The target is a polymerase nucleotidyl transferase domain-containing protein from Leptolyngbyaceae.

Target sequence: MDRVIVEATLSKDGAVVLNELPFEPGDTVQITVVKQVCDREPFLSADKPLDWKNANPRYWIREATERIVEKFQPKKLILFGSHATGTATIHSDIDLLVVFETIENKRKRISDIRKLLSDFPIAKDIIVATPEDIEKYSQLLGTVIRPAIQEGRTLYEQR

Starting minibinder sequence: NEEEPKEELIEEIETFYKEFVNVATFSVQLLLYLGASPEEIMKAVRKELRRFLRKVREALEAYLAQ

A model of the two together, with the target as the first chain:
Amino acid sequence: MDRVIVEATLSKDGAVVLNELPFEPGDTVQITVVKQVCDREPFLSADKPLDWKNANPRYWIREATERIVEKFQPKKLILFGSHATGTATIHSDIDLLVVFETIENKRKRISDIRKLLSDFPIAKDIIVATPEDIEKYSQLLGTVIRPAIQEGRTLYEQR
Amino acid sequence: NEEEPKEELIEEIETFYKEFVNVATFSVQLLLYLGASPEEIMKAVRKELRRFLRKVREALEAYLAQ
Repeated sequence: MDRVIVEATLSKDGAVVLNELPFEPGDTVQITVVKQVCDREPFLSADKPLDWKNANPRYWIREATERIVEKFQPKKLILFGSHATGTATIHSDIDLLVVFETIENKRKRISDIRKLLSDFPIAKDIIVATPEDIEKYSQLLGTVIRPAIQEGRTLYEQR
Repeated sequence: NEEEPKEELIEEIETFYKEFVNVATFSVQLLLYLGASPEEIMKAVRKELRRFLRKVREALEAYLAQ
């Protein structure tokens, strides 16, 4: 059973419309609504309070963008996969393509980015590429770069 | 020097472990709050464990292929 988390702002009538949910017409769903309060933290009885920003993928996508840009100054950062296409569920990864002008060691670069983001409560998939890689692979079936370019959303681009 | 490549491998594995702990722990917390069954919770934890093990395997294979 899949769950989805969406962020919404209620109308002045206290209503919200949920569109494009990844369920079939006629499905019965359970809806949990939690007021998002910046200055208020829920408590768990013995240990750590539930931090509701951890359930908010937009917060962590923004956080990833800010950290990656500040530390690595990439040429471009692209969100792809289910969060870019609007089909994400509660179990979905944040899928990122990080573009650098040059990359001496792709494995090392990915490792450094993962280390920077290792405190994230949402799973991540990181790929890196040069503009040359994108030119070669953006149209090739079976590559990871093709769906990233075709379905992705640009989060940051260097001017 | 053989120490530097081994240290880098261990650091990678430590990163993967930290990722697993943070993701799985929050998944359990959230699913408990949402009233998920023990089976649903275990499914989520097993998914994250498989991801961790896959990353460790890939790192080991890359290290040993050198």

All structures and effects of sequence changes described here are computed, not measured.

In the starting binder, Leu34 grazes the target's Arg3, while Arg51 forms a salt bridge with target Asp93 and rests on Ala123. Is L34I/R51V predicted to make the binder stick better?

Prediction: No, it makes binding worse, so the starting design remains the current lead. Ile34 gains packing and a backbone hydrogen bond with target Arg3, but Val51 makes no lasting contact. The lost salt bridge is a plausible cause, though the two replacements are not tested separately.

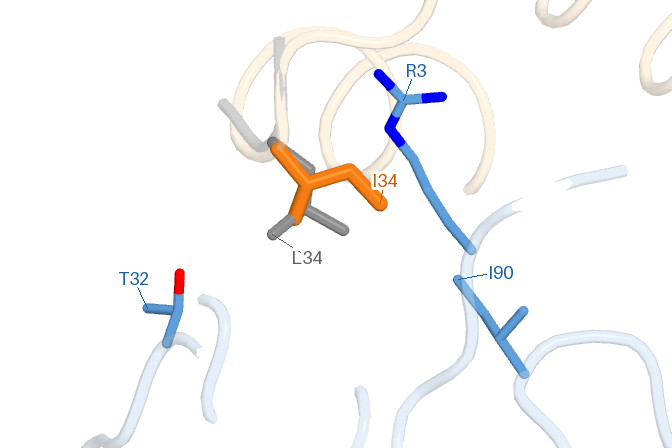
L34I near target Arg3, Thr32 and Ile90, with the old side chain in gray, the new one in orange and target residues in blue. Here and below, any dashes link polar atoms that lie close in one sampled model; the text counts only contacts that most of the models share.

Val23, in the binder's first helix, lies against target Pro121, Ile122 and Ala123. Is the V23E mutant expected to bind more tightly or more loosely than the current lead?

Prediction: More loosely. Glu23 keeps those neighbours and adds a salt bridge to target Lys124, while binder Lys47 loses its hydrogen bond to the backbone of target His91. Placing a charge against this nonpolar patch probably costs more than the bridge returns.

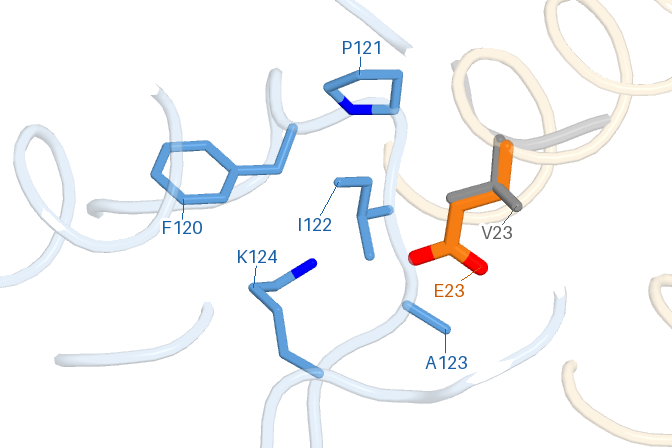
V23E beside target Pro121, Ile122, Ala123 and Lys124.

The binder's Phe26 contacts target Leu50, Asn54, Ala55 and Pro121, its Tyr33 contacts target Leu50 and Trp52, and its loop residue Ala36 brushes target Arg3. Good or bad for predicted binding: F26Y/Y33M/A36Y?

Prediction: Very bad. The mutant has no reliable modelled placement on the target, so there are no new contacts to interpret. Added bulk at 26 or 36 may crowd the interface, but no single replacement can be blamed.

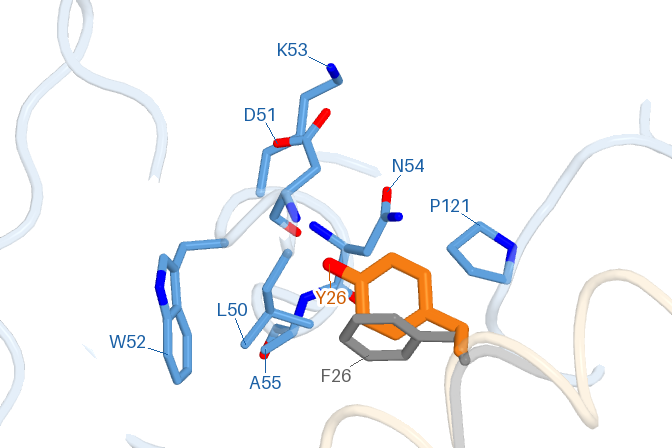
F26Y overlaid on the current lead's pose, near target Leu50, Asn54, Ala55 and Pro121.

Ala59, in the binder's second helix, only just reaches target Arg107. Claim: the A59V mutant and the current lead bind about equally in the model. True or false?

Prediction: False; the mutant binds worse. Val59 gets no better purchase on target Arg107, and binder Leu30, Lys55 and Ala62 lose packing against target Trp52, Arg114 and Arg107, respectively. The branched side chain, less suited to a helix than alanine, may shift the binder's fit.

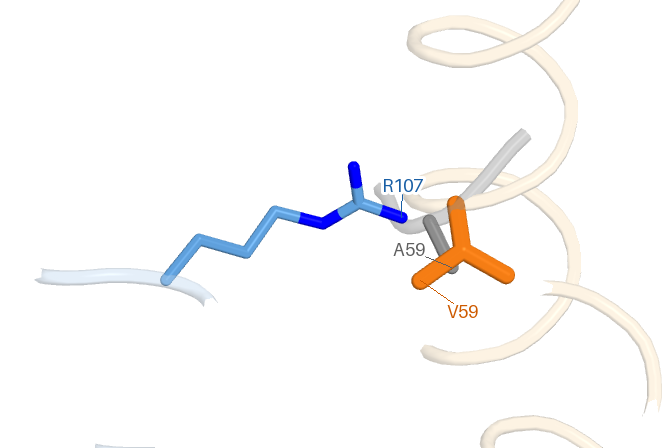
A59V beside target Arg107.

Glu48, also in the second helix, makes glancing contact with target Ala123. Does E48N reduce the binder's predicted hold on the target?

Prediction: Yes, the hold is reduced. Asn48 has no persistent contact, and binder Lys18 and Phe26 slip off target Asp119 and Leu50, respectively. The faint original contact hardly explains this; asparagine's poor helix propensity may contribute.

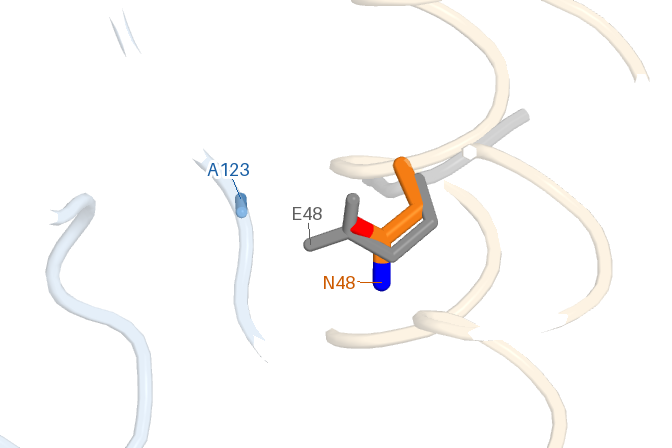
E48N near target Ala123.

The binder's Asn22 hydrogen-bonds to the backbone of target Ser118 and leans on Asp119. How would you characterise the impact of N22W on the modelled bound state?

Prediction: It is greatly destabilised, and no dependable binding arrangement emerges. Tryptophan is probably too large for a site where a small amide meets the target's main chain, and is unlikely to reproduce that hydrogen bond.

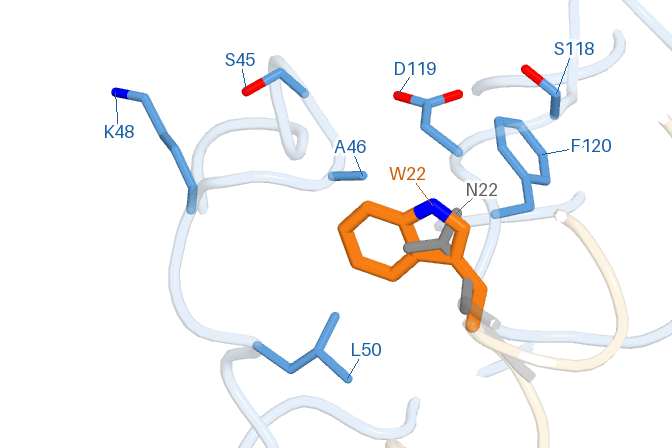
N22W among target Leu50, Ser118, Asp119 and Phe120.

The binder's Tyr33 rests against target Leu50 and Trp52. Does Y33E improve predicted binding?

Prediction: No, binding stays roughly where it was, and the current lead is kept. Glu33 touches the same target residues. Since a charged side chain can stand in for the ring, this aromatic contact seems to contribute little.

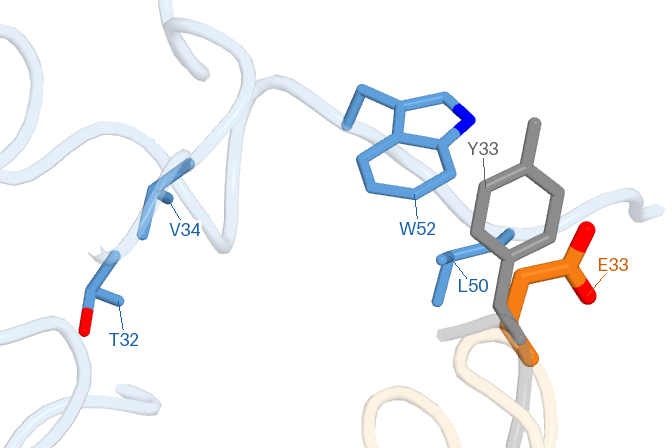
Y33E beside target Leu50 and Trp52.

In the binder's first helix, Glu8 has no regular partner, Lys18 lies on target Ser118 and Asp119, and Tyr33 meets target Leu50 and Trp52. Should the E8Q/K18A/Y33A mutant be expected to bind more tightly or more loosely than the current lead?

Prediction: More tightly, and it becomes the current lead. Gln8 brushes target Arg107 and Lys108, Ala18 just reaches target Ser118, and Ala33 contacts target Phe43. Trimming long side chains may let the helix settle better, and removing Lys18 takes a positive charge away from a basic region of the target. The credit cannot be divided among the three.

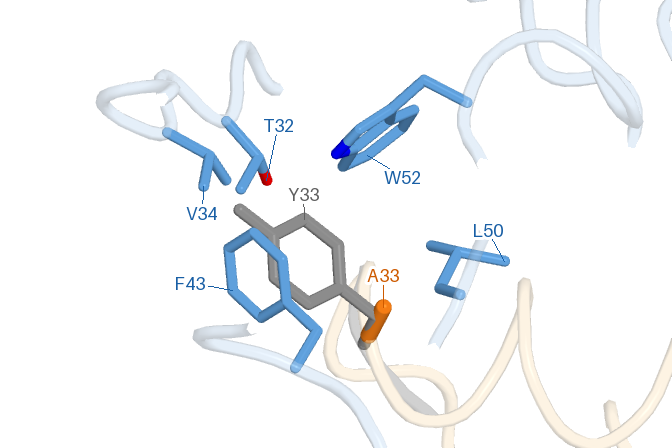
Y33A near target Phe43, Leu50 and Trp52.

The binder's Phe26 is nestled among target Leu50, Asn54, Ala55 and Pro121. Good or bad for predicted binding: F26G?

Prediction: Good, and this mutant takes over as the current lead. Gly26 retains only a faint contact with target Pro121. Losing so much packing, and putting glycine in a helix, would usually hurt. The likely reading is that the ring was crowding the target, so having many neighbours did not mean a good fit.

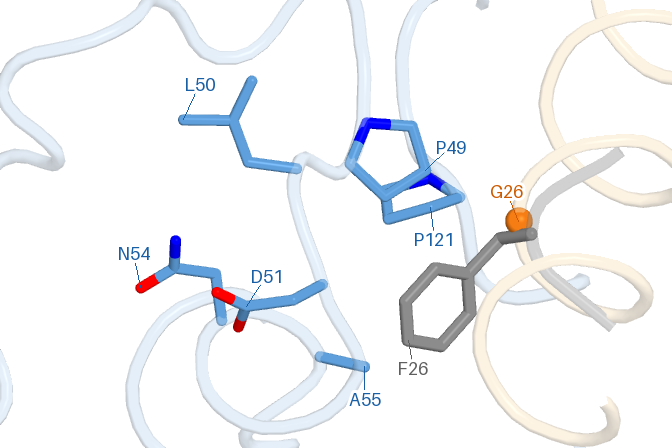
F26G facing target Leu50, Asn54, Ala55 and Pro121.

Ala62, near the end of the binder's second helix, skims target Arg107. Claim: the A62D mutant and the current lead have about equal predicted binding. True or false?

Prediction: True, and the replacement is not kept. Asp62 packs against target Arg107 and forms a salt bridge with it, while binder Leu30 loses touch with target Ile90. An exposed ion pair may gain little over the same charges surrounded by water.

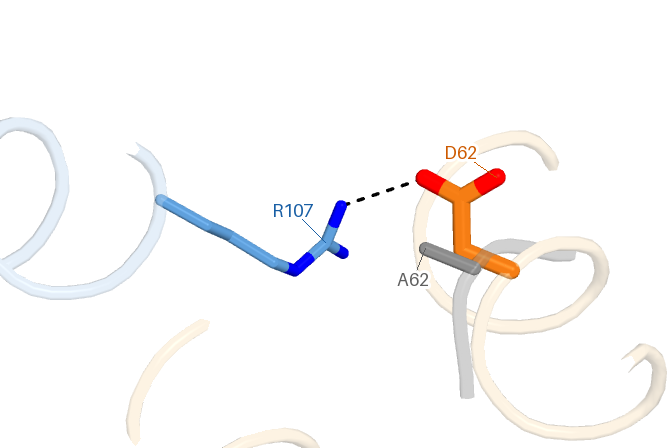
A62D beside target Arg107.

Glu40, early in the binder's second helix, forms a salt bridge with target Arg3. Does E40D weaken the modelled hold on the target?

Prediction: Yes, it does. Asp40 keeps the bridge and binder Gly35 gains a backbone hydrogen bond to Arg3, but binder Leu34 comes away from target Thr32. The shorter acid may reach its partner only through a less favourable local arrangement.

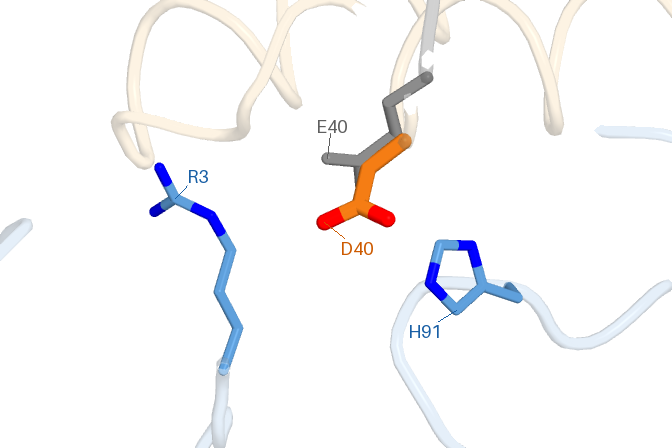
E40D near target Arg3 and His91.

Leu30, in the binder's first helix, sits against target Trp52 and Ile90. What does L30F do to the computed bound state?

Prediction: It destabilises it. Phe30 still meets target Ile90 but exchanges Trp52 for Ala55. Both side chains are hydrophobic, so shape is the likely problem, with the rigid ring fitting less well than leucine.

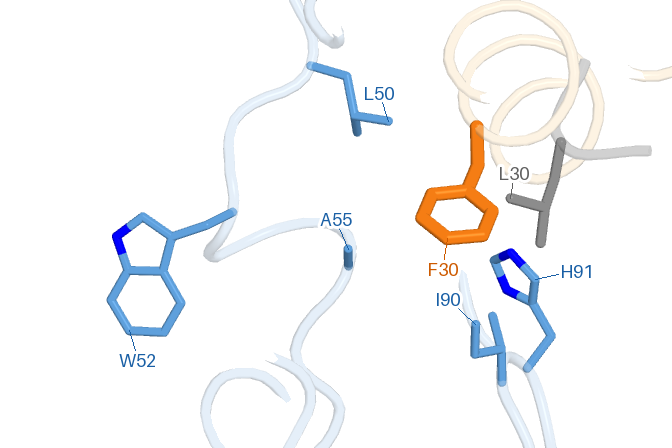
L30F among target Trp52, Ala55 and Ile90.

The binder's Asn22 still bonds to the backbone of target Ser118 and touches Asp119. Is N22V predicted to make the binder stick better?

Prediction: No, it makes binding much worse. Val22 contacts target Asp119 and Pro121, but its side chain cannot hydrogen-bond. Elsewhere, binder Arg51 gains contact with target Ala123 and binder Leu30 leaves target Ile90. Valine is close to asparagine in size, which suggests that the polar bond matters as well as the available room.

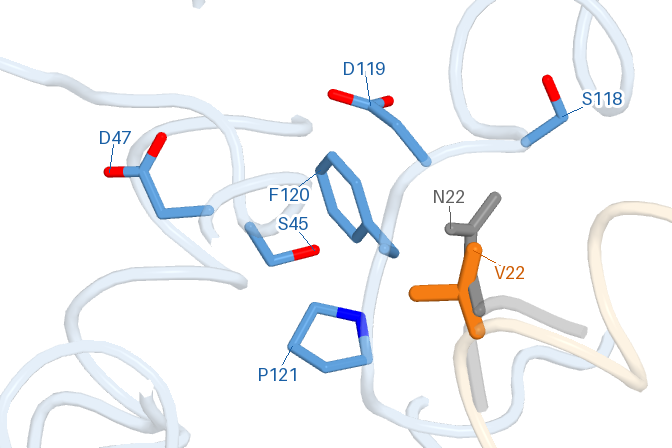
N22V beside target Ser118, Asp119 and Pro121.

Phe16, in the binder's first helix, makes only marginal contact with target Arg114. Does the F16A mutant bind more tightly or more loosely than the current lead in the model?

Prediction: More tightly, making it the current lead. Ala16 is just as marginal, but binder Lys55 now rests on target Arg114, and binder Glu11 reaches target Lys115, though it also nears the like-charged Asp112. The benefit looks indirect, perhaps because removing the ring lets the helices reseat.

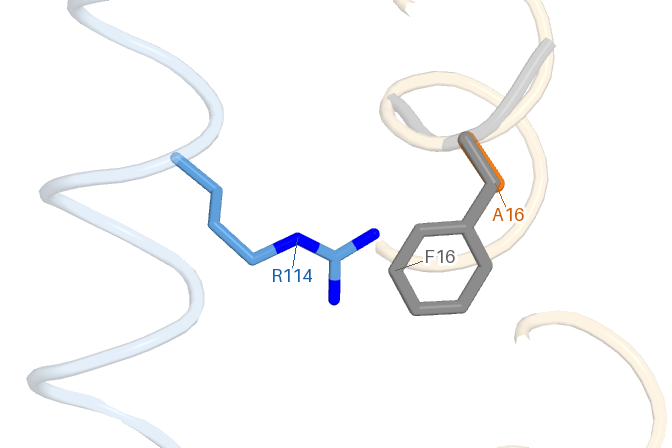
F16A near target Arg114.

The binder's Glu40 pairs with the positive charge of target Arg3. Good or bad for predicted binding: E40R?

Prediction: Very bad. Arg40 finds no stable partner, and binder Lys47 loses its hydrogen bond to the backbone of target His91. Reversing the charge probably turns attraction into repulsion. Together with the aspartate mutant, this suggests that both charge and reach matter here.

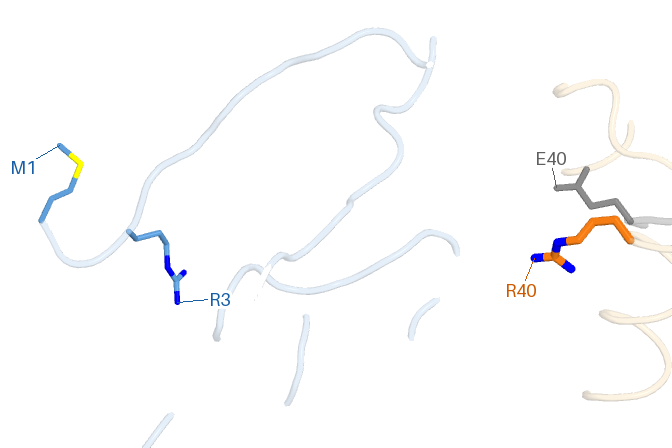
E40R near target Met1 and Arg3.

The binder's Gly26 scarcely reaches target Pro121. Claim: the G26L mutant and the current lead are predicted to bind about equally. True or false?

Prediction: False; the mutant binds far worse. Leu26 presses on target Pro121, while binder Glu19 loses its packing against target Arg114. As with phenylalanine, a large side chain here seems to keep the helix from seating properly.

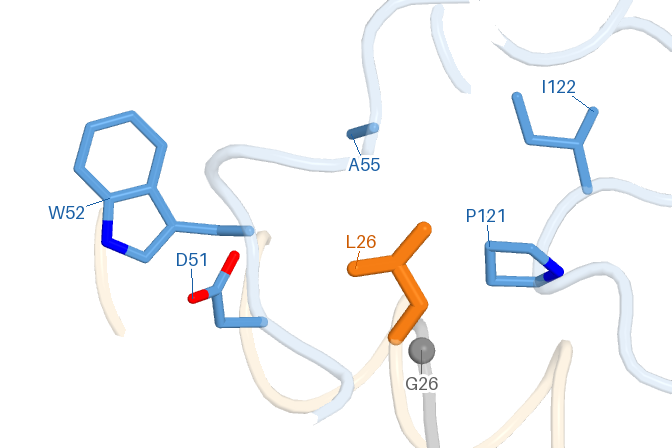
G26L facing target Trp52, Ala55, Pro121 and Ile122.

Glu12, in the binder's first helix, forms a salt bridge with target Arg107 and touches Ser111. Does E12D loosen the predicted hold?

Prediction: No, the hold is about the same, and Glu12 stays. Asp12 preserves the bridge and hydrogen-bonds to target Ser111, while binder Ala33 picks up target Leu50. Unlike position 40, this site appears to accept either acid.

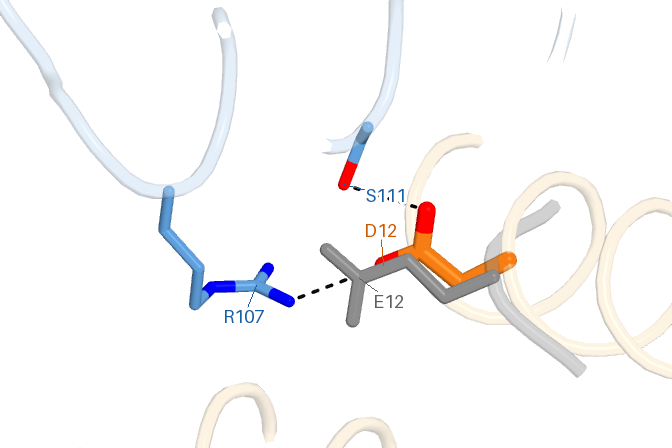
E12D beside target Arg107 and Ser111.

The binder's Thr15 lies against target Arg114 and Lys115, and its Ala62 against target Arg107. How does T15I/A62H affect the modelled bound state?

Prediction: It is stabilised, and the mutant becomes the current lead. Ile15 keeps threonine's neighbours and adds target Ser111, while His62 rests on target Arg107. That arginine also gains packing from binder Glu12 and a backbone hydrogen bond with binder Glu58, although binder Glu11 loses packing on target Lys115. Isoleucine plausibly suits the hydrocarbon stems of arginine and lysine, but neither replacement is tested alone.

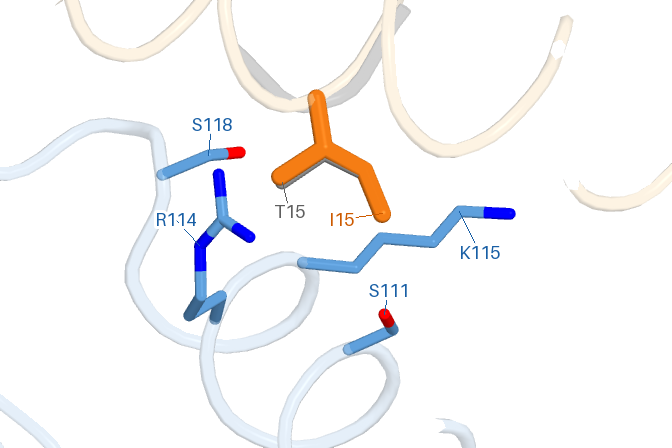
T15I among target Ser111, Arg114, Lys115 and Ser118.

The binder's Asn22 retains its hydrogen bond to the backbone of target Ser118 and its contact with Asp119. Does N22I improve predicted binding?

Prediction: No, it makes binding far worse, leaving no trustworthy position for the binder. Isoleucine joins valine and tryptophan in pointing to a need for a compact hydrogen-bonding side chain here.

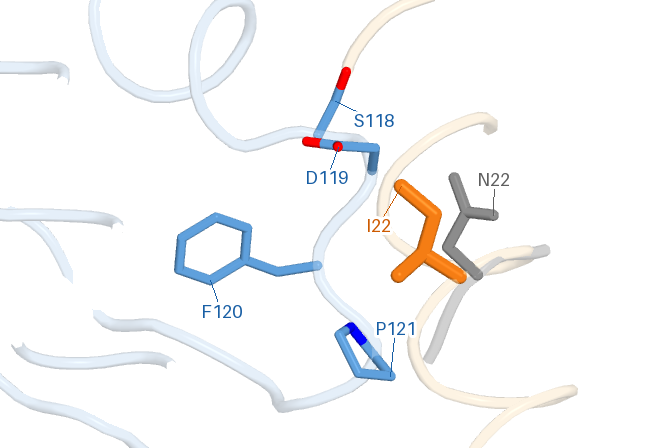
N22I overlaid on the current lead's pose, near target Ser118, Asp119, Phe120 and Pro121.

The best design overall carries E8Q/T15I/F16A/K18A/F26G/Y33A/A62H. It is predicted to bind far better than the starting binder, with a confidently modelled interface.

Final sequence: NEEEPKEQLIEEIEIAYAEFVNVATGSVQLLLALGASPEEIMKAVRKELRRFLRKVREALEHYLAQ

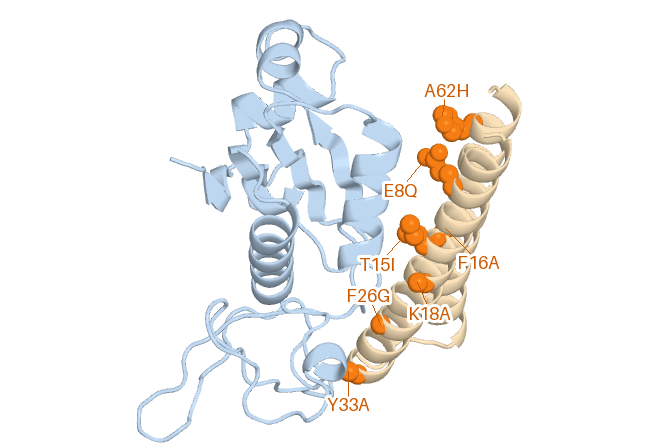
The whole final complex, with the target in pale blue, the binder in pale orange and side chains that differ from the start as orange spheres.

What does this target want from a binder? The predictions favor a first helix anchored by Asn22, bonded to the backbone of target Ser118, and by nonpolar Val23 on target Pro121, Ile122 and Ala123. They favor glycine at binder position 26, alanine at 16 and leucine over phenylalanine at 30. Along the target's basic helix, binder Glu11 pairs with Lys108 and Lys115, Glu12 with Arg107 and Glu19 with Arg114, though of these only position 12 is varied, and aspartate serves as well there. On the binder's second helix, the predictions favor Glu40 opposite target Arg3 and, less certainly, Arg51 opposite target Asp93. Binder Ile15 and His62 are supported only as a pair, and Gln8, Ala18 and Ala33 only as a group.

The predictions disfavor hydrophobic replacements at binder position 22, an acid at 23, bulk at 26, a shorter acid or a positive charge at 40, asparagine at 48 and valine at 59. An extra salt bridge or more packing does not reliably help the modelled binding, whereas removing an ill-fitting side chain can.